Student: What surface does this minibinder cover on its target, a CheW-like domain-containing protein from Methylophaga?
Target: MSEQGNFVHCMLIPLEQRYLLLPNTAVAEVLPMPKLNQQSQSRIKISWREQDMPIVDLEQLLGQQTHSTSASKVCIVNALNRDSELTVYAFPCWGAPQLITVNEFALQPTHDESHSEYIHCQLKIGNKVAVIPQLDNIESYLKNLA
Starting binder: MSEERIERIEERFEELEEEFEELIEEEEEEGDDEEKRLLREVRREYDFYKANKDNPRIPIIAGPLILLKMQFIIRRQ

Here is the predicted structure of the unmutated complex.
Amino acid sequence: MSEQGNFVHCMLIPLEQRYLLLPNTAVAEVLPMPKLNQQSQSRIKISWREQDMPIVDLEQLLGQQTHSTSASKVCIVNALNRDSELTVYAFPCWGAPQLITVNEFALQPTHDESHSEYIHCQLKIGNKVAVIPQLDNIESYLKNLA
Amino acid sequence: MSEERIERIEERFEELEEEFEELIEEEEEEGDDEEKRLLREVRREYDFYKANKDNPRIPIIAGPLILLKMQFIIRRQ
Repeated sequence: MSEQGNFVHCMLIPLEQRYLLLPNTAVAEVLPMPKLNQQSQSRIKISWREQDMPIVDLEQLLGQQTHSTSASKVCIVNALNRDSELTVYAFPCWGAPQLITVNEFALQPTHDESHSEYIHCQLKIGNKVAVIPQLDNIESYLKNLA
Repeated sequence: MSEERIERIEERFEELEEEFEELIEEEEEEGDDEEKRLLREVRREYDFYKANKDNPRIPIIAGPLILLKMQFIIRRQ
């Protein structure tokens, strides 16, 4: 190993109560929260680069009471399973995402496993609680809202 | 629980490995500098995963992150 302790470059994205952990290559852009385009009760969208995209609050999907309007930013993500229905989507974020390098010594899986189809695992990074999302399932959820 | 997650990660890597190796060969000849750097980064991370996967923290935590990076770089095409 040429550089001890550096192996995965990630974005640590602040949610309302915890953090979202994504590889750096997943994130297209971070922007101030735009005005929400509410077409229906079940479908909230934002405009970005002349296209509308859905916004999804992961903690709300996990069954938490959230205040999505208190998010100051959006984190725009390229769809993993890109098609004509979904090319990009966004997570609300409660602060500035951080670039971090994930290594084997900094990660501690938590015993408190929130069983949700929308997360792969929950872990501790220092004193922060983060989740690695199941992007396939989140994107399937977004496609089914249409 | 942990064993099932590890098996799923391995299956996903096996599904993508051939396509990833083909992409590496193509982009080393024709890719721009940024694409080459990203591919080398992901290859190094995958090599690390393979060398250390007997430690279950690697496939449970690092594995999904590396897998996502591999999927994103393959699907940028």

Tutor: A largely hydrophobic patch of strands and loops. The binder's third helix lies across target L21, P23, I132 and L135, while its first helix reaches H120 and D136 and its second meets F7. Structures and outcomes alike come from computer prediction, with nothing measured in a lab.

Student: I'll compare each binder variant with the incumbent, the best design so far. Is E45Q with F48E predicted to bind worse than the start?

Tutor: No, better, so it becomes the incumbent. Both second-helix residues originally pack against target F7. Now Q45 hydrogen-bonds to F7's backbone, while E48 hydrogen-bonds to target N6 and touches F105. Polar groups may suit this exposed loop, but the pose shifts too, and neither mutation can take sole credit.

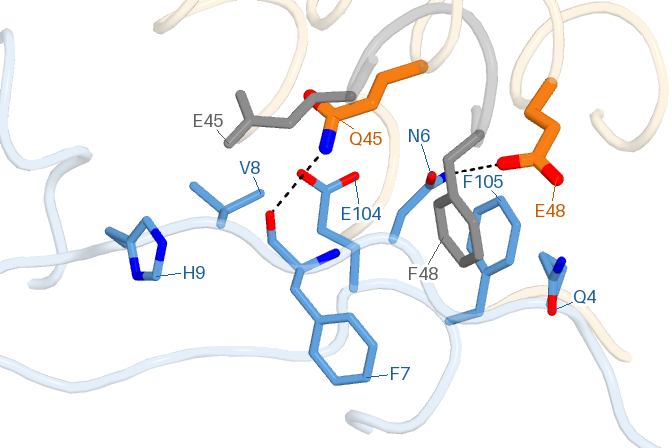
E45Q and F48E near target N6, F7 and F105, with old side chains gray, new ones orange and target residues blue. In every panel, a dashed line is a polar contact in that particular model; the text counts only contacts that most of the models share.

Student: Would I9A with Q71N hold the target more firmly?

Tutor: No, far less firmly in the prediction. Binder I9 only grazes target H120, while Q71 packs against target L80 and hydrogen-bonds to D136. Shortening them might cost reach or helix support, but no reliable pose emerges, so the cause is uncertain.

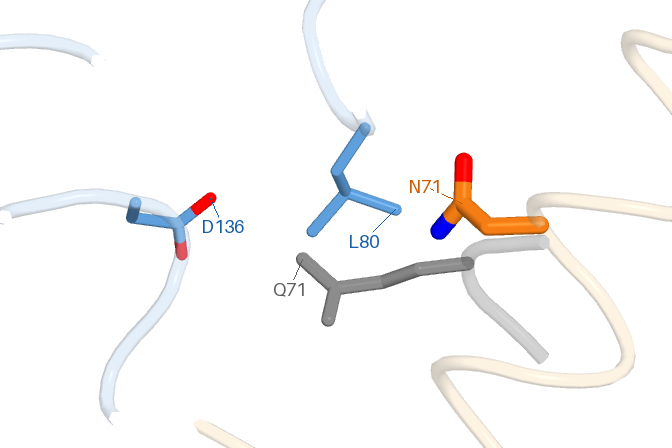
Q71N with target L80 and D136.

Student: Should Q45E go into affinity maturation?

Tutor: No, it is predicted to undermine binding. Restoring glutamate trades the bond to target F7's backbone for one to H9's, plus packing on V8, and the pose shifts. Glutamine's amide can donate a hydrogen bond where a carboxylate cannot, which may matter in this design.

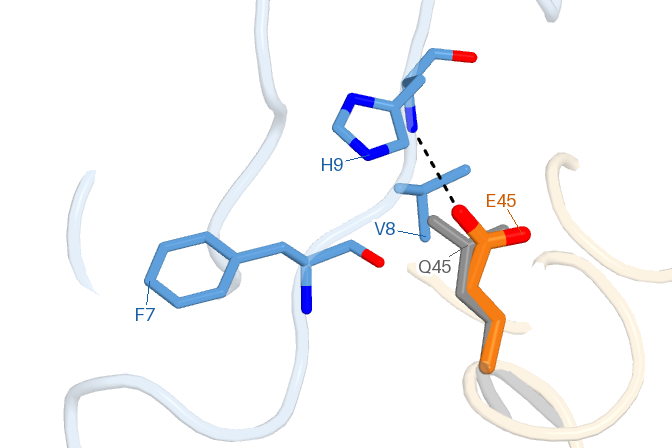
Q45E near target F7, V8 and H9, with the old binder laid onto the new pose.

Student: My colleague expects R5E with P59A to bind more poorly. Is that so?

Tutor: No, predicted binding is comparable, and the incumbent stays. Binder R5 bonds to the backbone of target S114, S116 and H120, whereas E5 contacts only H120. A59 gives up proline's packing on target F105 and L107. Those contacts appear dispensable.

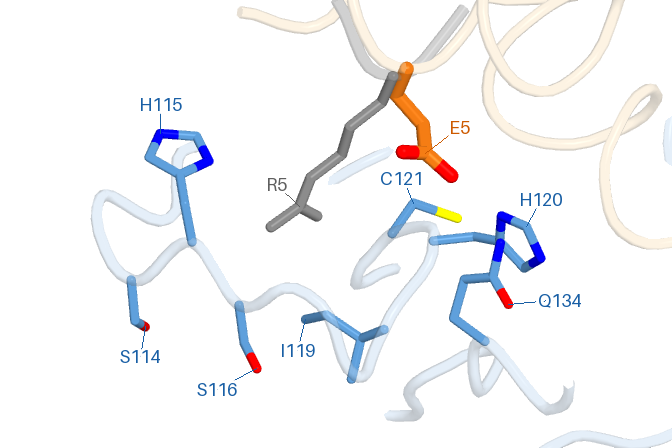
R5E beside target S114, S116 and H120.

Student: Is L68Y a gain-of-affinity mutation?

Tutor: Yes, predicted affinity improves, and we keep it. Tyrosine retains leucine's packing on target P23 and L135, adds L80, and hydrogen-bonds to the backbone of P133 and L135. A ring tipped with a hydroxyl probably suits a greasy site bordered by backbone polar groups. The pose also shifts, and binder E19 gains a salt bridge with target R82.

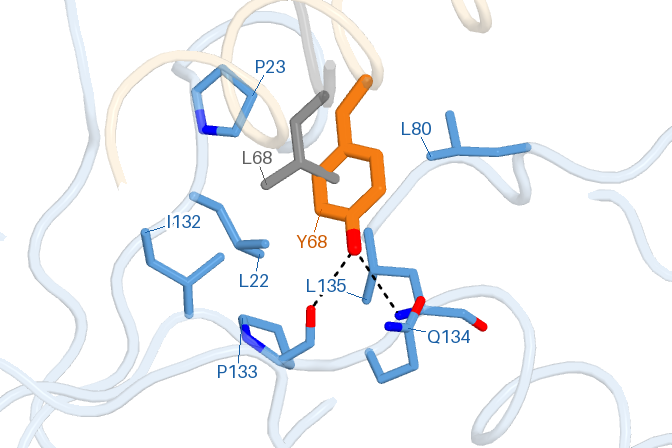
L68Y among target P23, L80, P133 and L135.

Student: Is binding gained or reduced with I61L and I74L?

Tutor: Neither, by prediction, so both are set aside. Binder position 61 keeps target L107 and adds L123, while 74 still only brushes target R82. These similar hydrophobic side chains seem interchangeable here.

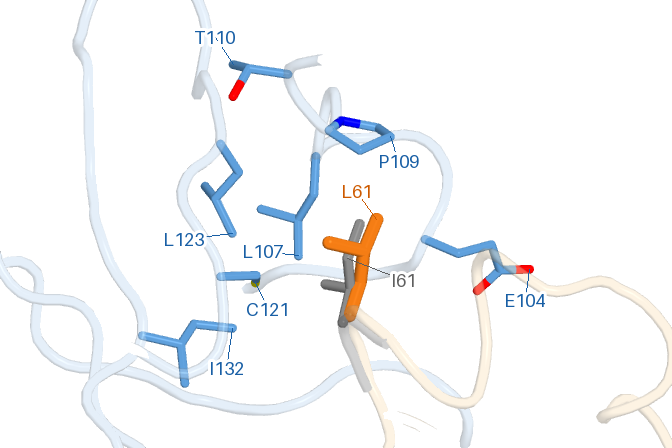
I61L near target L107 and L123.

Student: Does E48W with I60L bind worse than the incumbent?

Tutor: No, it is predicted to bind better, and both carry forward. E48 touches only target N6, whereas tryptophan's broad ring spreads over G5, N6 and E104. L60 keeps the backbone bond to target H120 and packing on C121, trading H120 packing for P109. Extra buried surface could explain the gain, though the two contributions aren't separated.

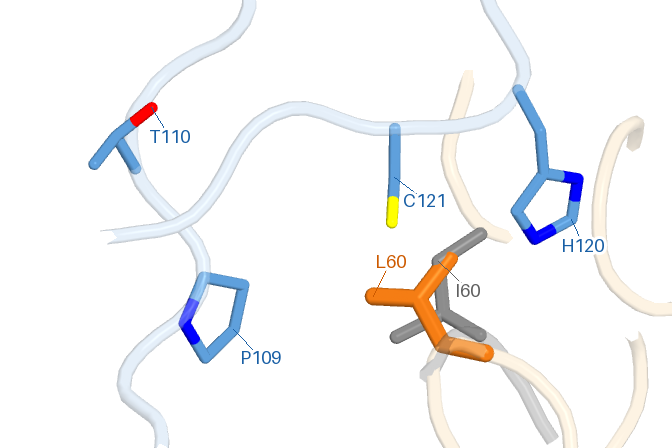
I60L beside target P109, H120 and C121.

Student: I'm curious whether Q71E leaves the target more firmly bound.

Tutor: No, less firmly in the model. Glutamine packs against target L80, while glutamate puts a negative charge near target D136. Binder R12 also loses its salt bridge to D136, so repulsion is a plausible cause.

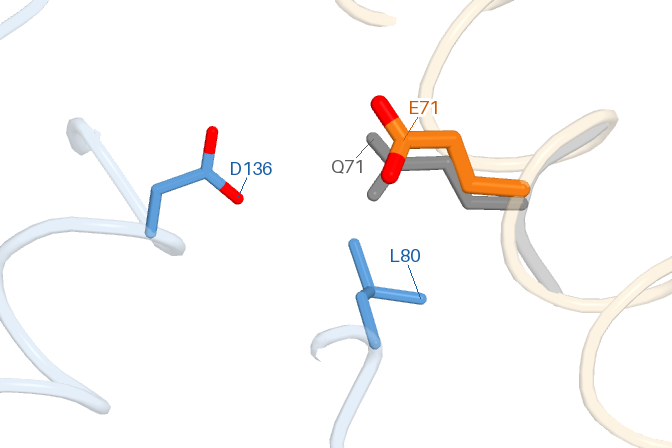
Q71E with target L80 and D136.

Student: Does R8E belong in affinity maturation?

Tutor: It's optional, as predicted binding is unaffected, and we leave it out. Either side chain barely reaches target Q134, probably too marginal a contact for charge to matter.

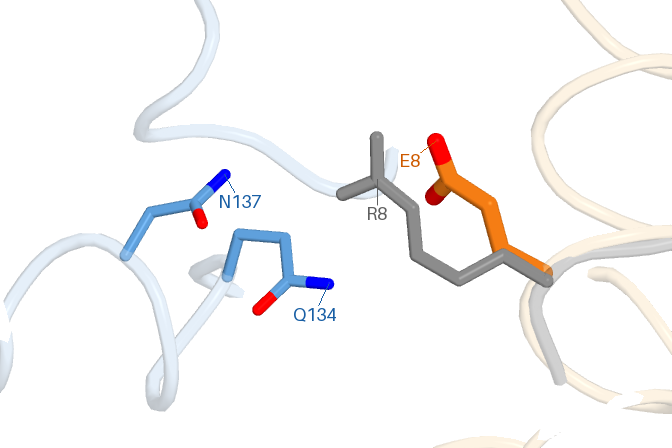
R8E near target Q134 and N137.

Student: Is my colleague right to expect poorer binding from R12K with L16V?

Tutor: No, computed binding is comparable, so the incumbent stands. Lysine preserves arginine's salt bridge to target D136, suggesting either positive group serves. Binder position 16 has no lasting target contact either way.

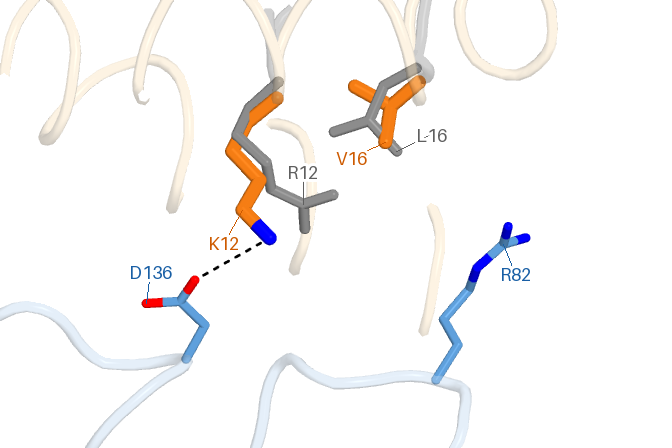
R12K and L16V with target R82 and D136.

Student: Do I61M and F72W raise affinity?

Tutor: No, predicted affinity is unchanged, and neither is kept. Methionine adds target L123 to isoleucine's L107 and P109. Tryptophan packs on target T25 and N78 as phenylalanine does, adding a bond to T25's backbone. Contacts lost elsewhere, including binder L65's with target V102, may offset these additions.

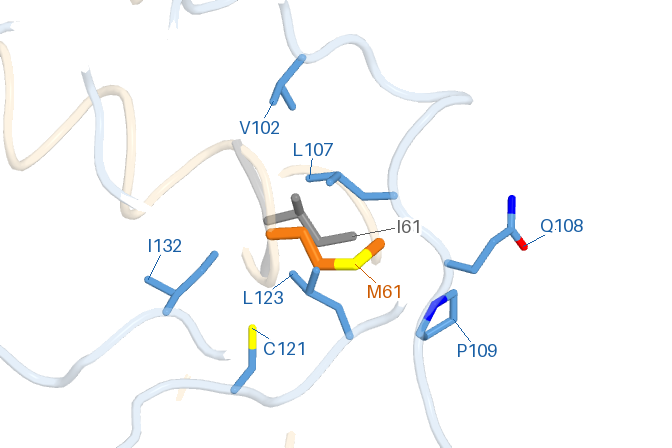
I61M near target L107, P109 and L123.

Student: Is binding gained or reduced with E41Q and R57K?

Tutor: Neither, in the prediction, so we keep the incumbent. Binder position 41 makes no steady contact in either form. R57 bonds to the backbone of target E104 and L107. Lysine keeps the L107 bond and packs on L107 and P109, apparently an even trade.

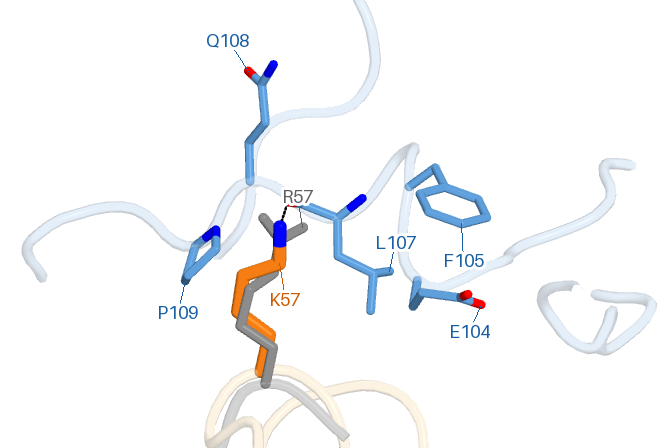
R57K beside target E104, L107 and P109.

Student: Is K69S worse at binding?

Tutor: No, the two are predicted to be comparable, and lysine stays. Serine exchanges packing on target P23 for packing and a hydrogen bond with T25, so a long, charged side chain seems unnecessary.

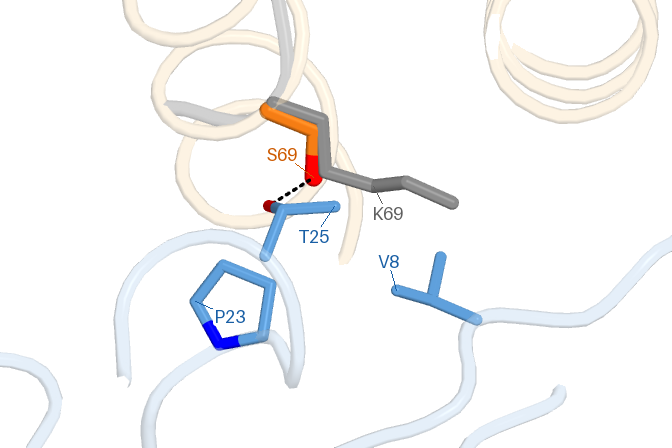
K69S near target P23 and T25.

Student: Would E19K with L65I grip the target more firmly?

Tutor: No, less firmly by prediction. K19 loses glutamate's salt bridge with target R82. I65 keeps leucine's contacts with target C10, L21, L22 and I132, but swaps V102 for V8 and P23. The lost charge pair or isoleucine's different branching could be responsible, or both.

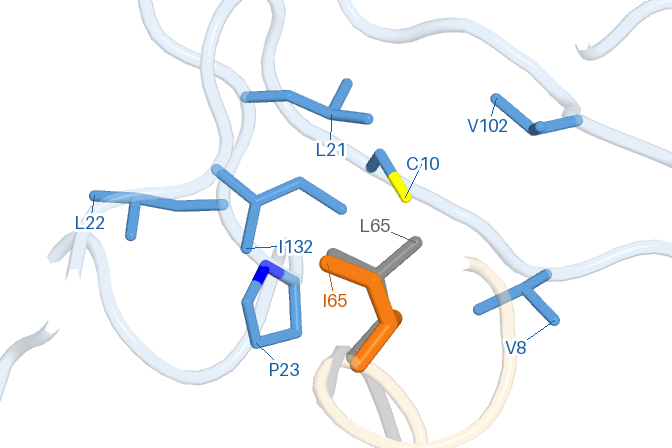
L65I among target V8, C10, L21, L22, P23, V102 and I132.

Student: Should Q45E with M70I go into affinity maturation?

Tutor: They're optional, with predicted binding unaffected, and we don't adopt them. Glutamate again trades target F7's backbone for H9's and packs on V8, while binder position 70 stays out of steady contact. Q45E alone hurt earlier, so its cost seems to depend on context. Here binder W48 and I66 also reach target V8, which might compensate.

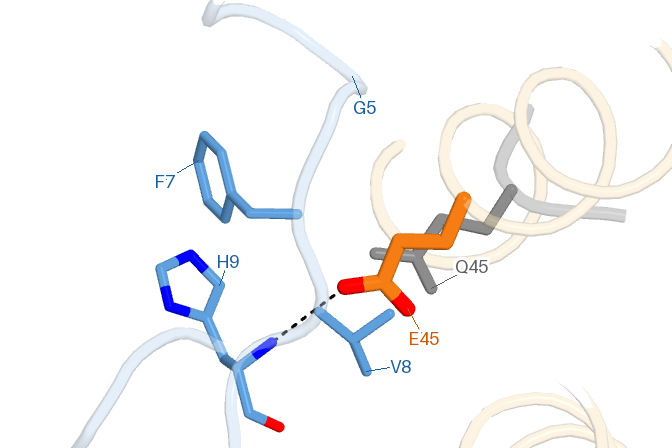
Q45E near target F7, V8 and H9.

Student: My colleague thinks L60P binds more poorly. Is that true?

Tutor: Yes, predicted binding is far poorer. Leucine's packing on target P109 and C121 disappears, along with the backbone bond to H120, and the pose shifts. Proline has no backbone NH to donate and can distort a helix, either of which could unseat this anchor.

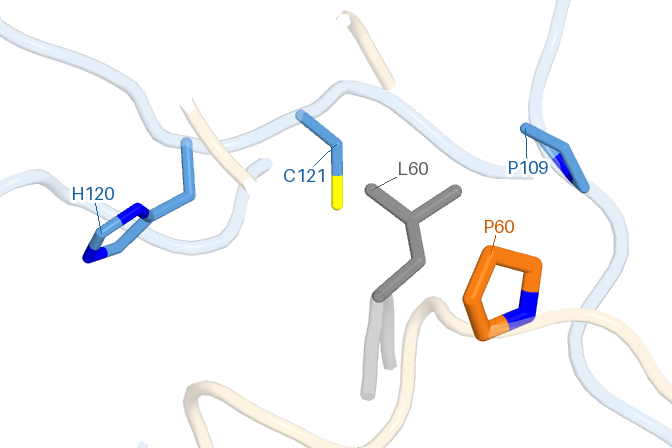
L60P with target P109, H120 and C121.

Student: Does Q45N with L60I improve affinity?

Tutor: No, predicted affinity is unchanged, and the incumbent stays. Asparagine keeps glutamine's bond to target F7's backbone and adds one to G5's. Isoleucine loses target P109 but retains C121 and the H120 backbone bond. This hints that W48 supplied much of the earlier joint gain, though N45 clouds the comparison.

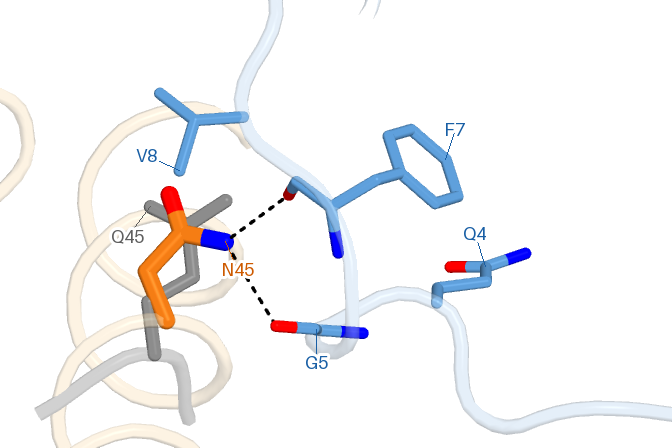
Q45N beside target G5 and F7.

Student: Which design is best overall?

Tutor: The one carrying E45Q, F48W, I60L and L68Y. It is predicted to bind far better than the start, with a confidently modelled interface.
Final binder: MSEERIERIEERFEELEEEFEELIEEEEEEGDDEEKRLLREVRRQYDWYKANKDNPRIPLIAGPLILYKMQFIIRRQ

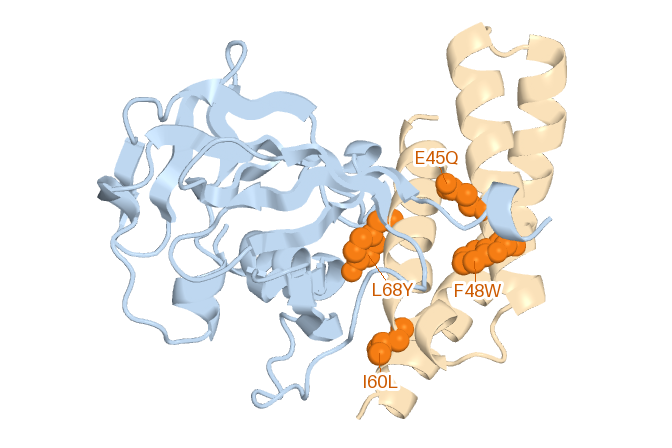
The final complex, with the target pale blue, the binder pale orange and side chains that differ from the start as orange spheres.

Student: So what does this target want from a binder?

Tutor: The predictions favor a hydrophobic third helix anchored by backbone hydrogen bonds. Binder Y68 has the clearest support, packing around target P23 and bonding to P133 and L135. Position 60 suits leucine or isoleucine, keeping its backbone bond to target H120. Position 61 accepts several hydrophobic side chains, 72 accepts either aromatic tried, and leucine is the safer choice at 65, over the target's central strands.

Around that core, they favor binder W48 over the target's N-terminal region, an amide at 45 beside target F7, a positive residue at 12 for target D136, and possibly E19 for target R82. Binder positions 5, 8, 57 and 69 appear tolerant. The predictions argue against proline at 60, negative charge at 71, shortening I9 and Q71 together, and combining E19K with L65I.